Designing a minibinder against a Nudix hydrolase domain

A tryptophan on a helix of the target, a Nudix hydrolase domain-containing protein, was the most distinctive residue of this site. Leucines and alanines ran along the same helix, with a strand and some charged residues nearby. All structures and binding effects described here were computed, not measured.

Target sequence: MPGEPAGQTALARLAMVADKLWTGEIRTQYAAICYRRTDDSSGPIEVLLITSRGTGRWVIPKGWPMAKKKPHEVASQEAWEEAGVRGRVRKKAWGHYTYVKRLGDGEFIPAMVQVHLLDVQRMEDDFPERHQRELQWFSPRLAASAVGEPELRGLFARLEEREIQRAAAVASKAG

Starting binder, 73 residues: DDEEDIAELLAAALRLFARMGDRPFRIFRNIRLQFIEELRADGDDDLARLIEEVFEDIMRARYRRRRRRRRRR

The predicted pose of the binder on its target:
């Protein structure tokens, strides 16, 4: 009887999140934009998206802080655990985004995700969440269209712009 | 009655969010876009519009609050 919200609404979730924002209860996560270069050193990049276990939406690998691990190390660990990715993760953060995380007890909290670029060196077929996630490679432009978080869309758009500038510089030098 | 209860909740929310610090408010602004998208996907266009209107009211209240603080200096 009490305890199950009949038709819990988006308004009730928003109110819960707003209360946590007011009290400063914002949780931190670390994530990786895993990228690879197609074809040759001058080819375009692709980025990896995975499905969220709860909603099936396209997201990037991410997780909570871990004892004795720096932020970029957490991002790298989560990329392997959730997507089978091994590679070189950049220590400097690429950027941040926010989203609402649903906890196992039905509570919702705002999360701030710090994002690191990870240059993919190989994909492993056997990894902890291989049966829980679908994986797909996207151009940065299509990844921006596929994800739901506005700030994450911006991180992909910024990556797309950097790649356009890199491609123009390579072409200029070759000519 | 239910619409009046919602209006009272929104008025209380306006008072709270108008005083919210800049960083948590930026997070709130982005998160509300996610809720609006969810509502529209579920067919709740009226509630999505209401949340957009509430957000606009919050922005106006925050502007008035910042203006009062600058004048007191």

The binder's first helix and the following loop lay against target A18, L21 and W22, while its second helix reached from target L14 across V100 to R153. Each mutant was made from, and compared with, the best binder so far, called the working design.

1. With the starting binder as the baseline, A13R/D46A/L47E raised predicted affinity. None of these positions had made steady contact before. Now binder R13 formed a salt bridge with target D19, and E47, in the third helix, hydrogen-bonded to the backbone of target A10 and L11, while A46 stayed free. Binder E38 lost its salt bridge to target R13. The new polar contacts plausibly helped, although no mutation was tested alone. All three were carried forward.

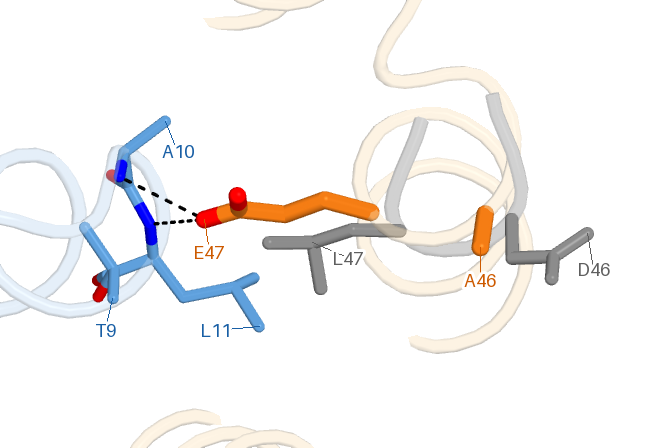
L47E and D46A near target T9, A10 and L11, with old side chains in gray, new ones in orange and target residues in blue. In every panel, a dashed line is a polar contact in that particular model; some don't hold up in repeat predictions, and the text doesn't count them.

2. F17V/I27S/I31Y was predicted to impair binding severely, and no reliable complex emerged. Binder F17 had rested on target A18 and L21, I27 on L21, T98 and M112, and I31 on V17 and V100. Shrinking two hydrophobic side chains while enlarging a third may have spoiled the fit.

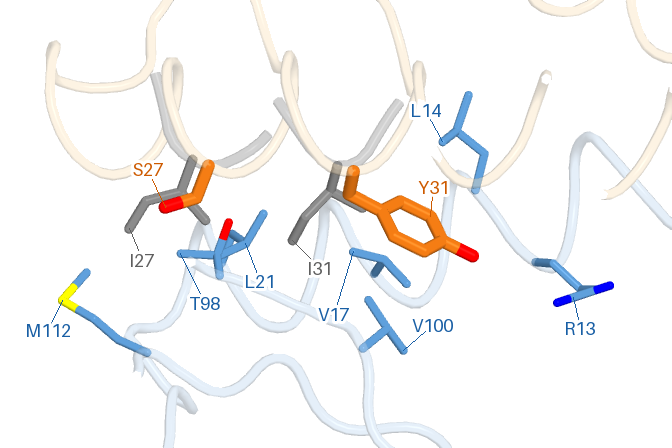
I31Y and I27S with target V17, L21, T98, V100 and M112.

3. In this binder, E3I/R13N/I27Y sharply reduced predicted binding, leaving the pose uncertain. Binder E3 had no steady partner, but asparagine at 13 could not keep the salt bridge to target D19, and tyrosine may have been too bulky for the space I27 filled. Their effects could not be separated.

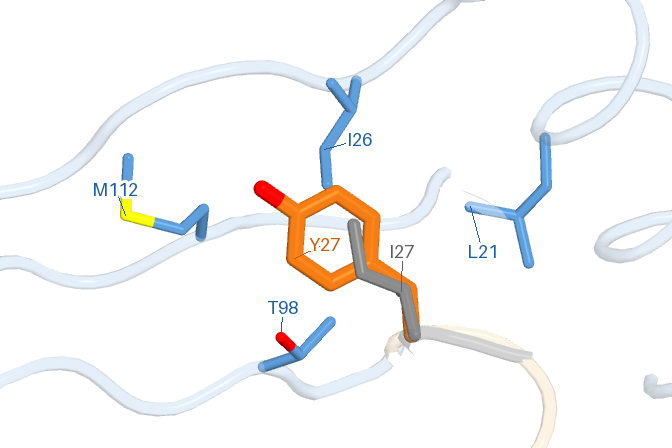
I27Y with target L21, I26, T98 and M112.

4. Relative to the working design, F28D greatly lowered predicted affinity and gave no trustworthy pose. The phenylalanine, in the second helix, had covered target L14, A18 and L21. A short, charged aspartate was presumably a poor partner for that nonpolar face.

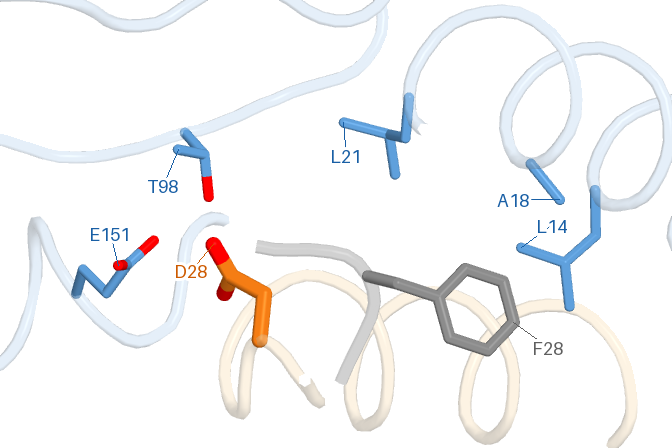
F28D laid onto the earlier design's pose, with target L14, A18 and L21.

5. E37H was expected to make little difference to binding. The glutamate's salt bridge to target R153 gave way to a histidine that only grazed G148 and R153, suggesting that the ion pair contributed little. The working design kept E37.

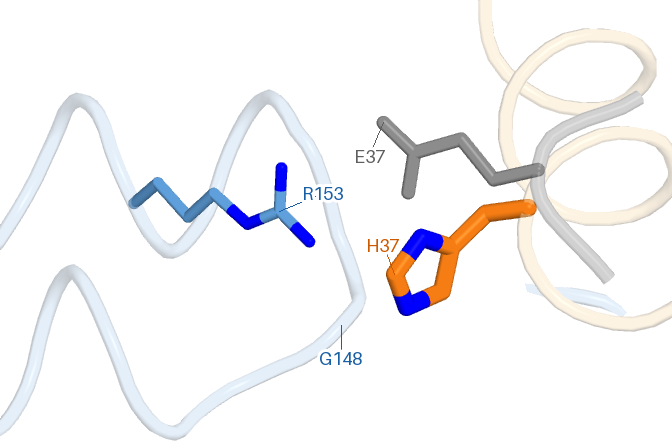
E37H with target G148 and R153.

6. I31M reduced predicted binding. Isoleucine had sat on target V17 and V100, whereas methionine left V17 and extended over T98, Y99, V100 and P110. Binder Q34 and E47 lost their hydrogen bonds to the backbone of target T98 and L11, respectively. The longer side chain may have unsettled its neighbors.

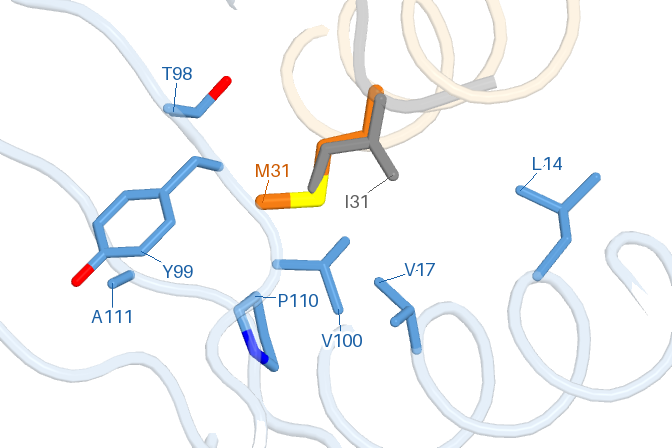
I31M with target V17, T98, Y99, V100 and P110.

7. Against the same baseline, F28N/F35L/L50F cut predicted affinity steeply, with no dependable pose. It removed both the binder's ring at 28 and the one at 35, which had touched target A10, R13, L14 and V100, and it enlarged L50, which had met target L11. Given F28D, the polar residue at 28 was a likely contributor.

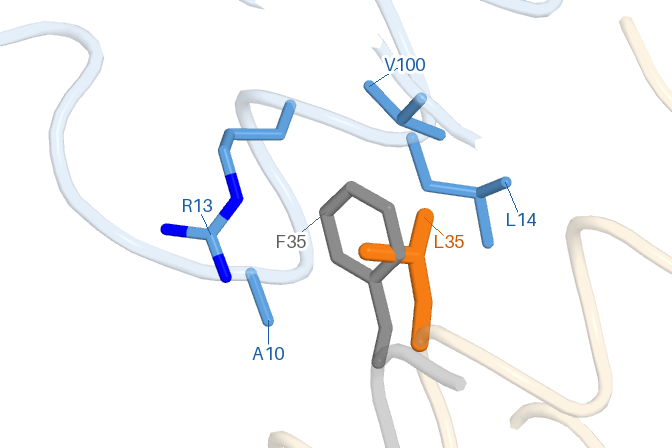
F35L with target A10, R13, L14 and V100.

8. F17I was predicted to improve binding. The phenylalanine in the first helix had touched target A18 and L21, and isoleucine kept only A18. The contacts did not explain the gain, but the ring seemed unnecessary here. I17 entered the working design.

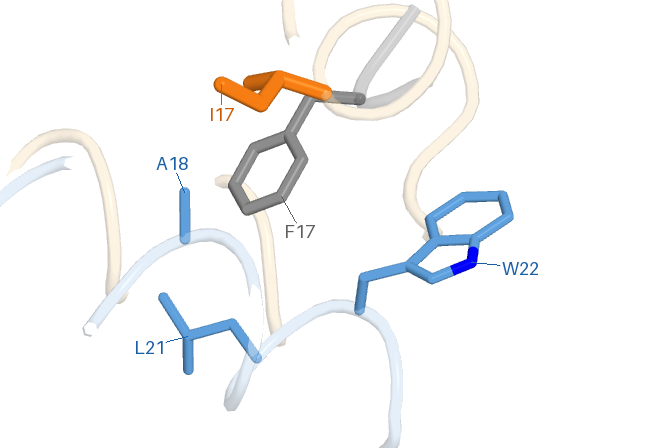
F17I with target A18, L21 and W22.

9. In this background, F35N reduced predicted binding. Asparagine retained target L14 but no longer reached A10, R13 or V100. Binder E47 picked up target G7 and lost its hydrogen bond to L11. A small amide apparently could not replace a ring spanning the target's helix and strand.

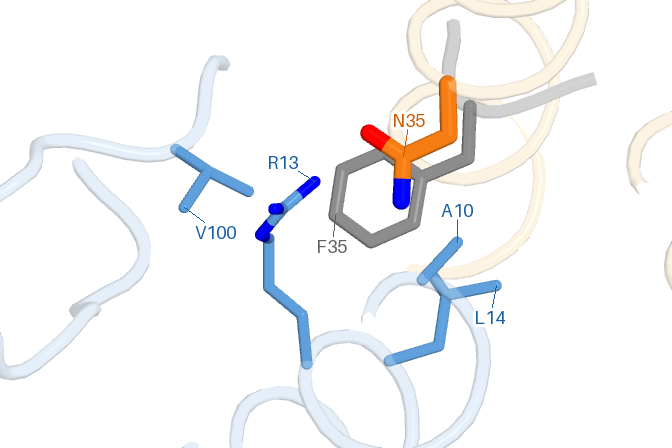
F35N with target A10, R13, L14 and V100.

10. Compared with the working design, I17P raised predicted affinity substantially. Proline touched target A18, as isoleucine had, but the first helix made new contacts: binder L10 with target A12, and binder L14 with target L11 and A15. Binder E47 lost its hydrogen bond to target L11. Proline often kinks a helix, and here it may have seated that helix better. It was carried forward.

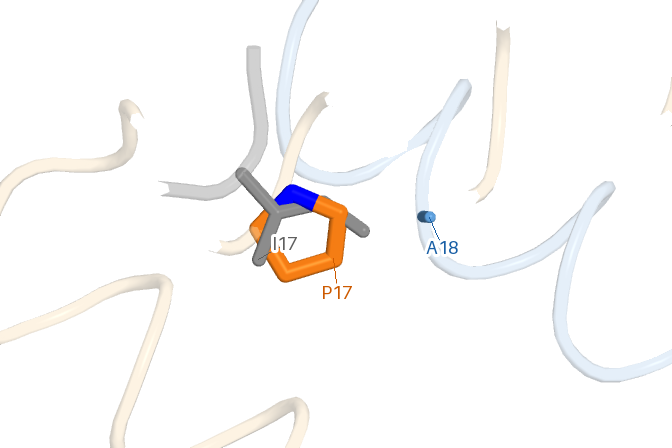
I17P with target A18.

11. M20H/F35Y/I51V was predicted to impair binding badly. In the binder's loop, M20 had lain across target A18, L21 and W22, where histidine found no steady contact. Tyrosine at 35 exchanged target V100 for A10, and valine at 51, in the third helix, kept target L14 but lost A10 and L11. The first helix also changed partners. Lost hydrophobic packing was a plausible cause, though no single mutation could be blamed.

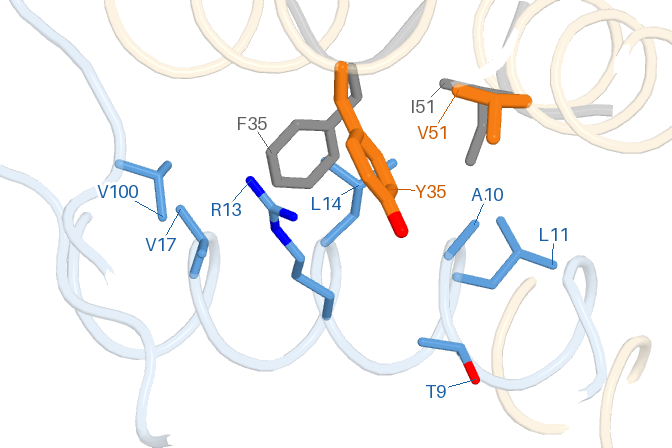
F35Y and I51V with target A10, L11, R13, L14 and V100.

12. In this binder, G21R greatly reduced predicted binding. Neither residue at this loop position touched the target steadily, yet the first helix rearranged: binder L10, R13 and L14 lost target A12, A15 and L11, respectively, while binder I6 gained L11 and A12, and binder L14 gained W22. Glycine may have allowed a turn that arginine could not easily adopt.

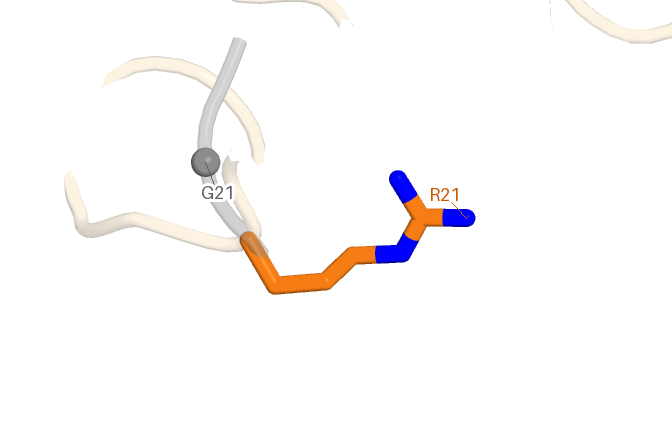
G21R, with the old binder laid onto the new pose and no target residue close enough to be drawn.

13. With the working design as the baseline, F28L lowered predicted affinity. Leucine touched the same target residues, L14, A18 and L21, but binder R13, P17 and M20 lost target A15, A18 and L21, respectively. Hydrophobicity alone seemed insufficient, and the larger ring may have helped position the surrounding residues.

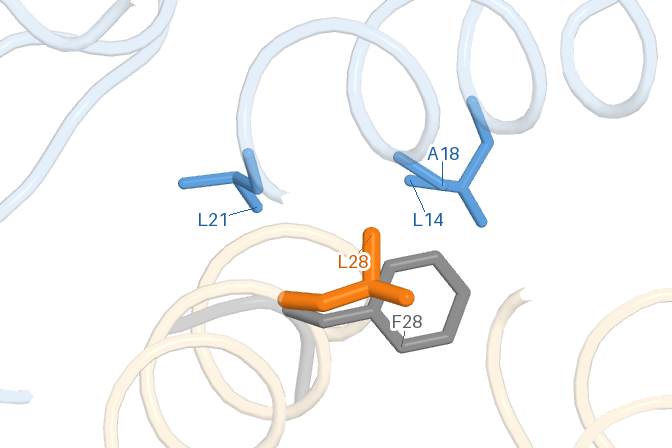
F28L with target L14, A18 and L21.

14. L14I/F28Y/N30K was expected to impair binding. Isoleucine at binder position 14 lost the leucine's contacts with target L11 and A15, and tyrosine at 28 no longer reached target L21. Lysine at 30 replaced a hydrogen bond to target E151 with a salt bridge. Whatever that offered, it apparently did not offset the altered packing.

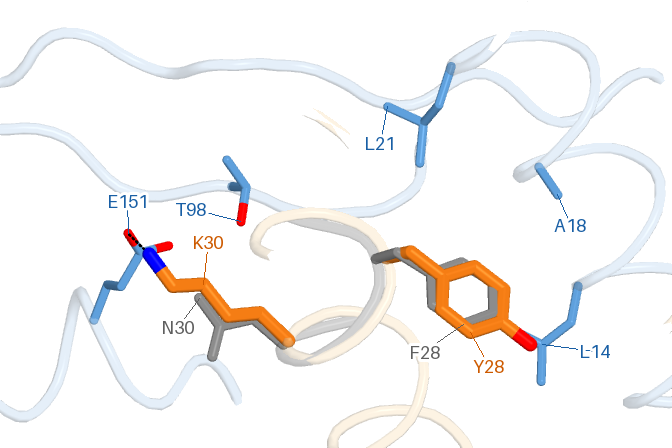
F28Y and N30K with target L14, A18, L21 and E151.

15. P24G did not appreciably alter predicted binding. Both residues, early in the second helix, merely brushed target L21, so there was probably little to lose. P24 stayed.

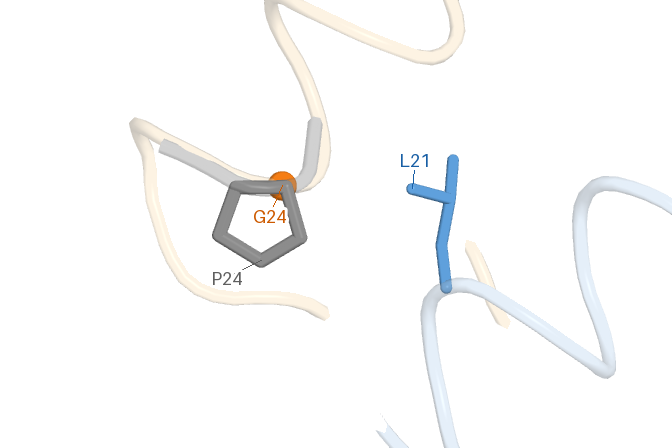
P24G with target L21.

16. Set against the working design, F28G/N30K/Q34K drastically lowered predicted affinity and left the pose unresolved. It removed the ring at 28 along with the amides that had hydrogen-bonded to target E151 and the T98 backbone. Losing F28 may have been enough, but the lysines were not tested separately.

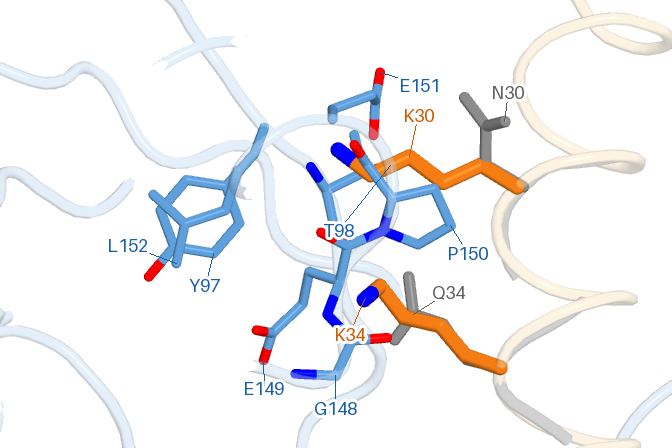
Q34K and N30K laid onto the earlier design's pose, with target T98, E149, P150 and E151.

The best design was mutant 10, carrying A13R/F17P/D46A/L47E relative to the start. It was predicted to bind far better than the starting binder, with a confidently modelled interface.

Final sequence: DDEEDIAELLAARLRLPARMGDRPFRIFRNIRLQFIEELRADGDDAEARLIEEVFEDIMRARYRRRRRRRRRR

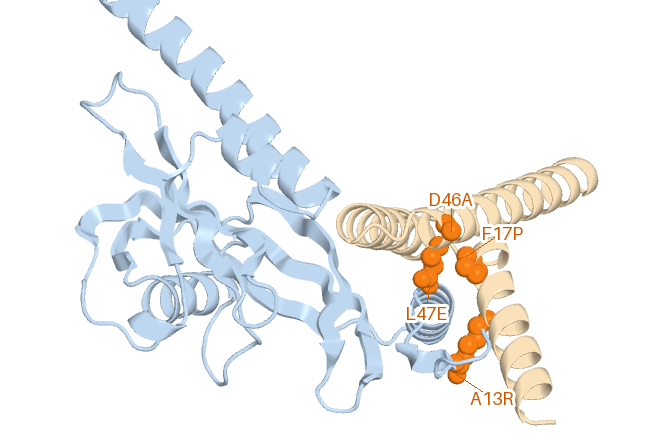
The final complex, with the target in pale blue, the binder in pale orange and side chains that differ from the start as orange spheres.

Overall, the predictions favored hydrophobic coverage of the target helix from A10 to W22 and the adjoining strand. In the binder, that meant phenylalanine at 28 over target L14, A18 and L21, phenylalanine at 35 between target L14 and V100, and isoleucine rather than methionine at 31. Proline was preferred at 17, against target A18, and glycine over arginine at 21. Binder L14, M20, I27 and I51 supplied further nonpolar packing, though they were changed only in combinations.

Around this core, the favored design placed binder R13 by target D19, E47 on the backbone of target A10, and the amides N30 and Q34 on target E151 and the T98 backbone, with their individual contributions untested. Binder positions 24 and 37 tolerated the changes tried. The predictions argued most clearly against small polar residues at 28 or 35, a smaller hydrophobe at 28, and arginine in place of the loop glycine.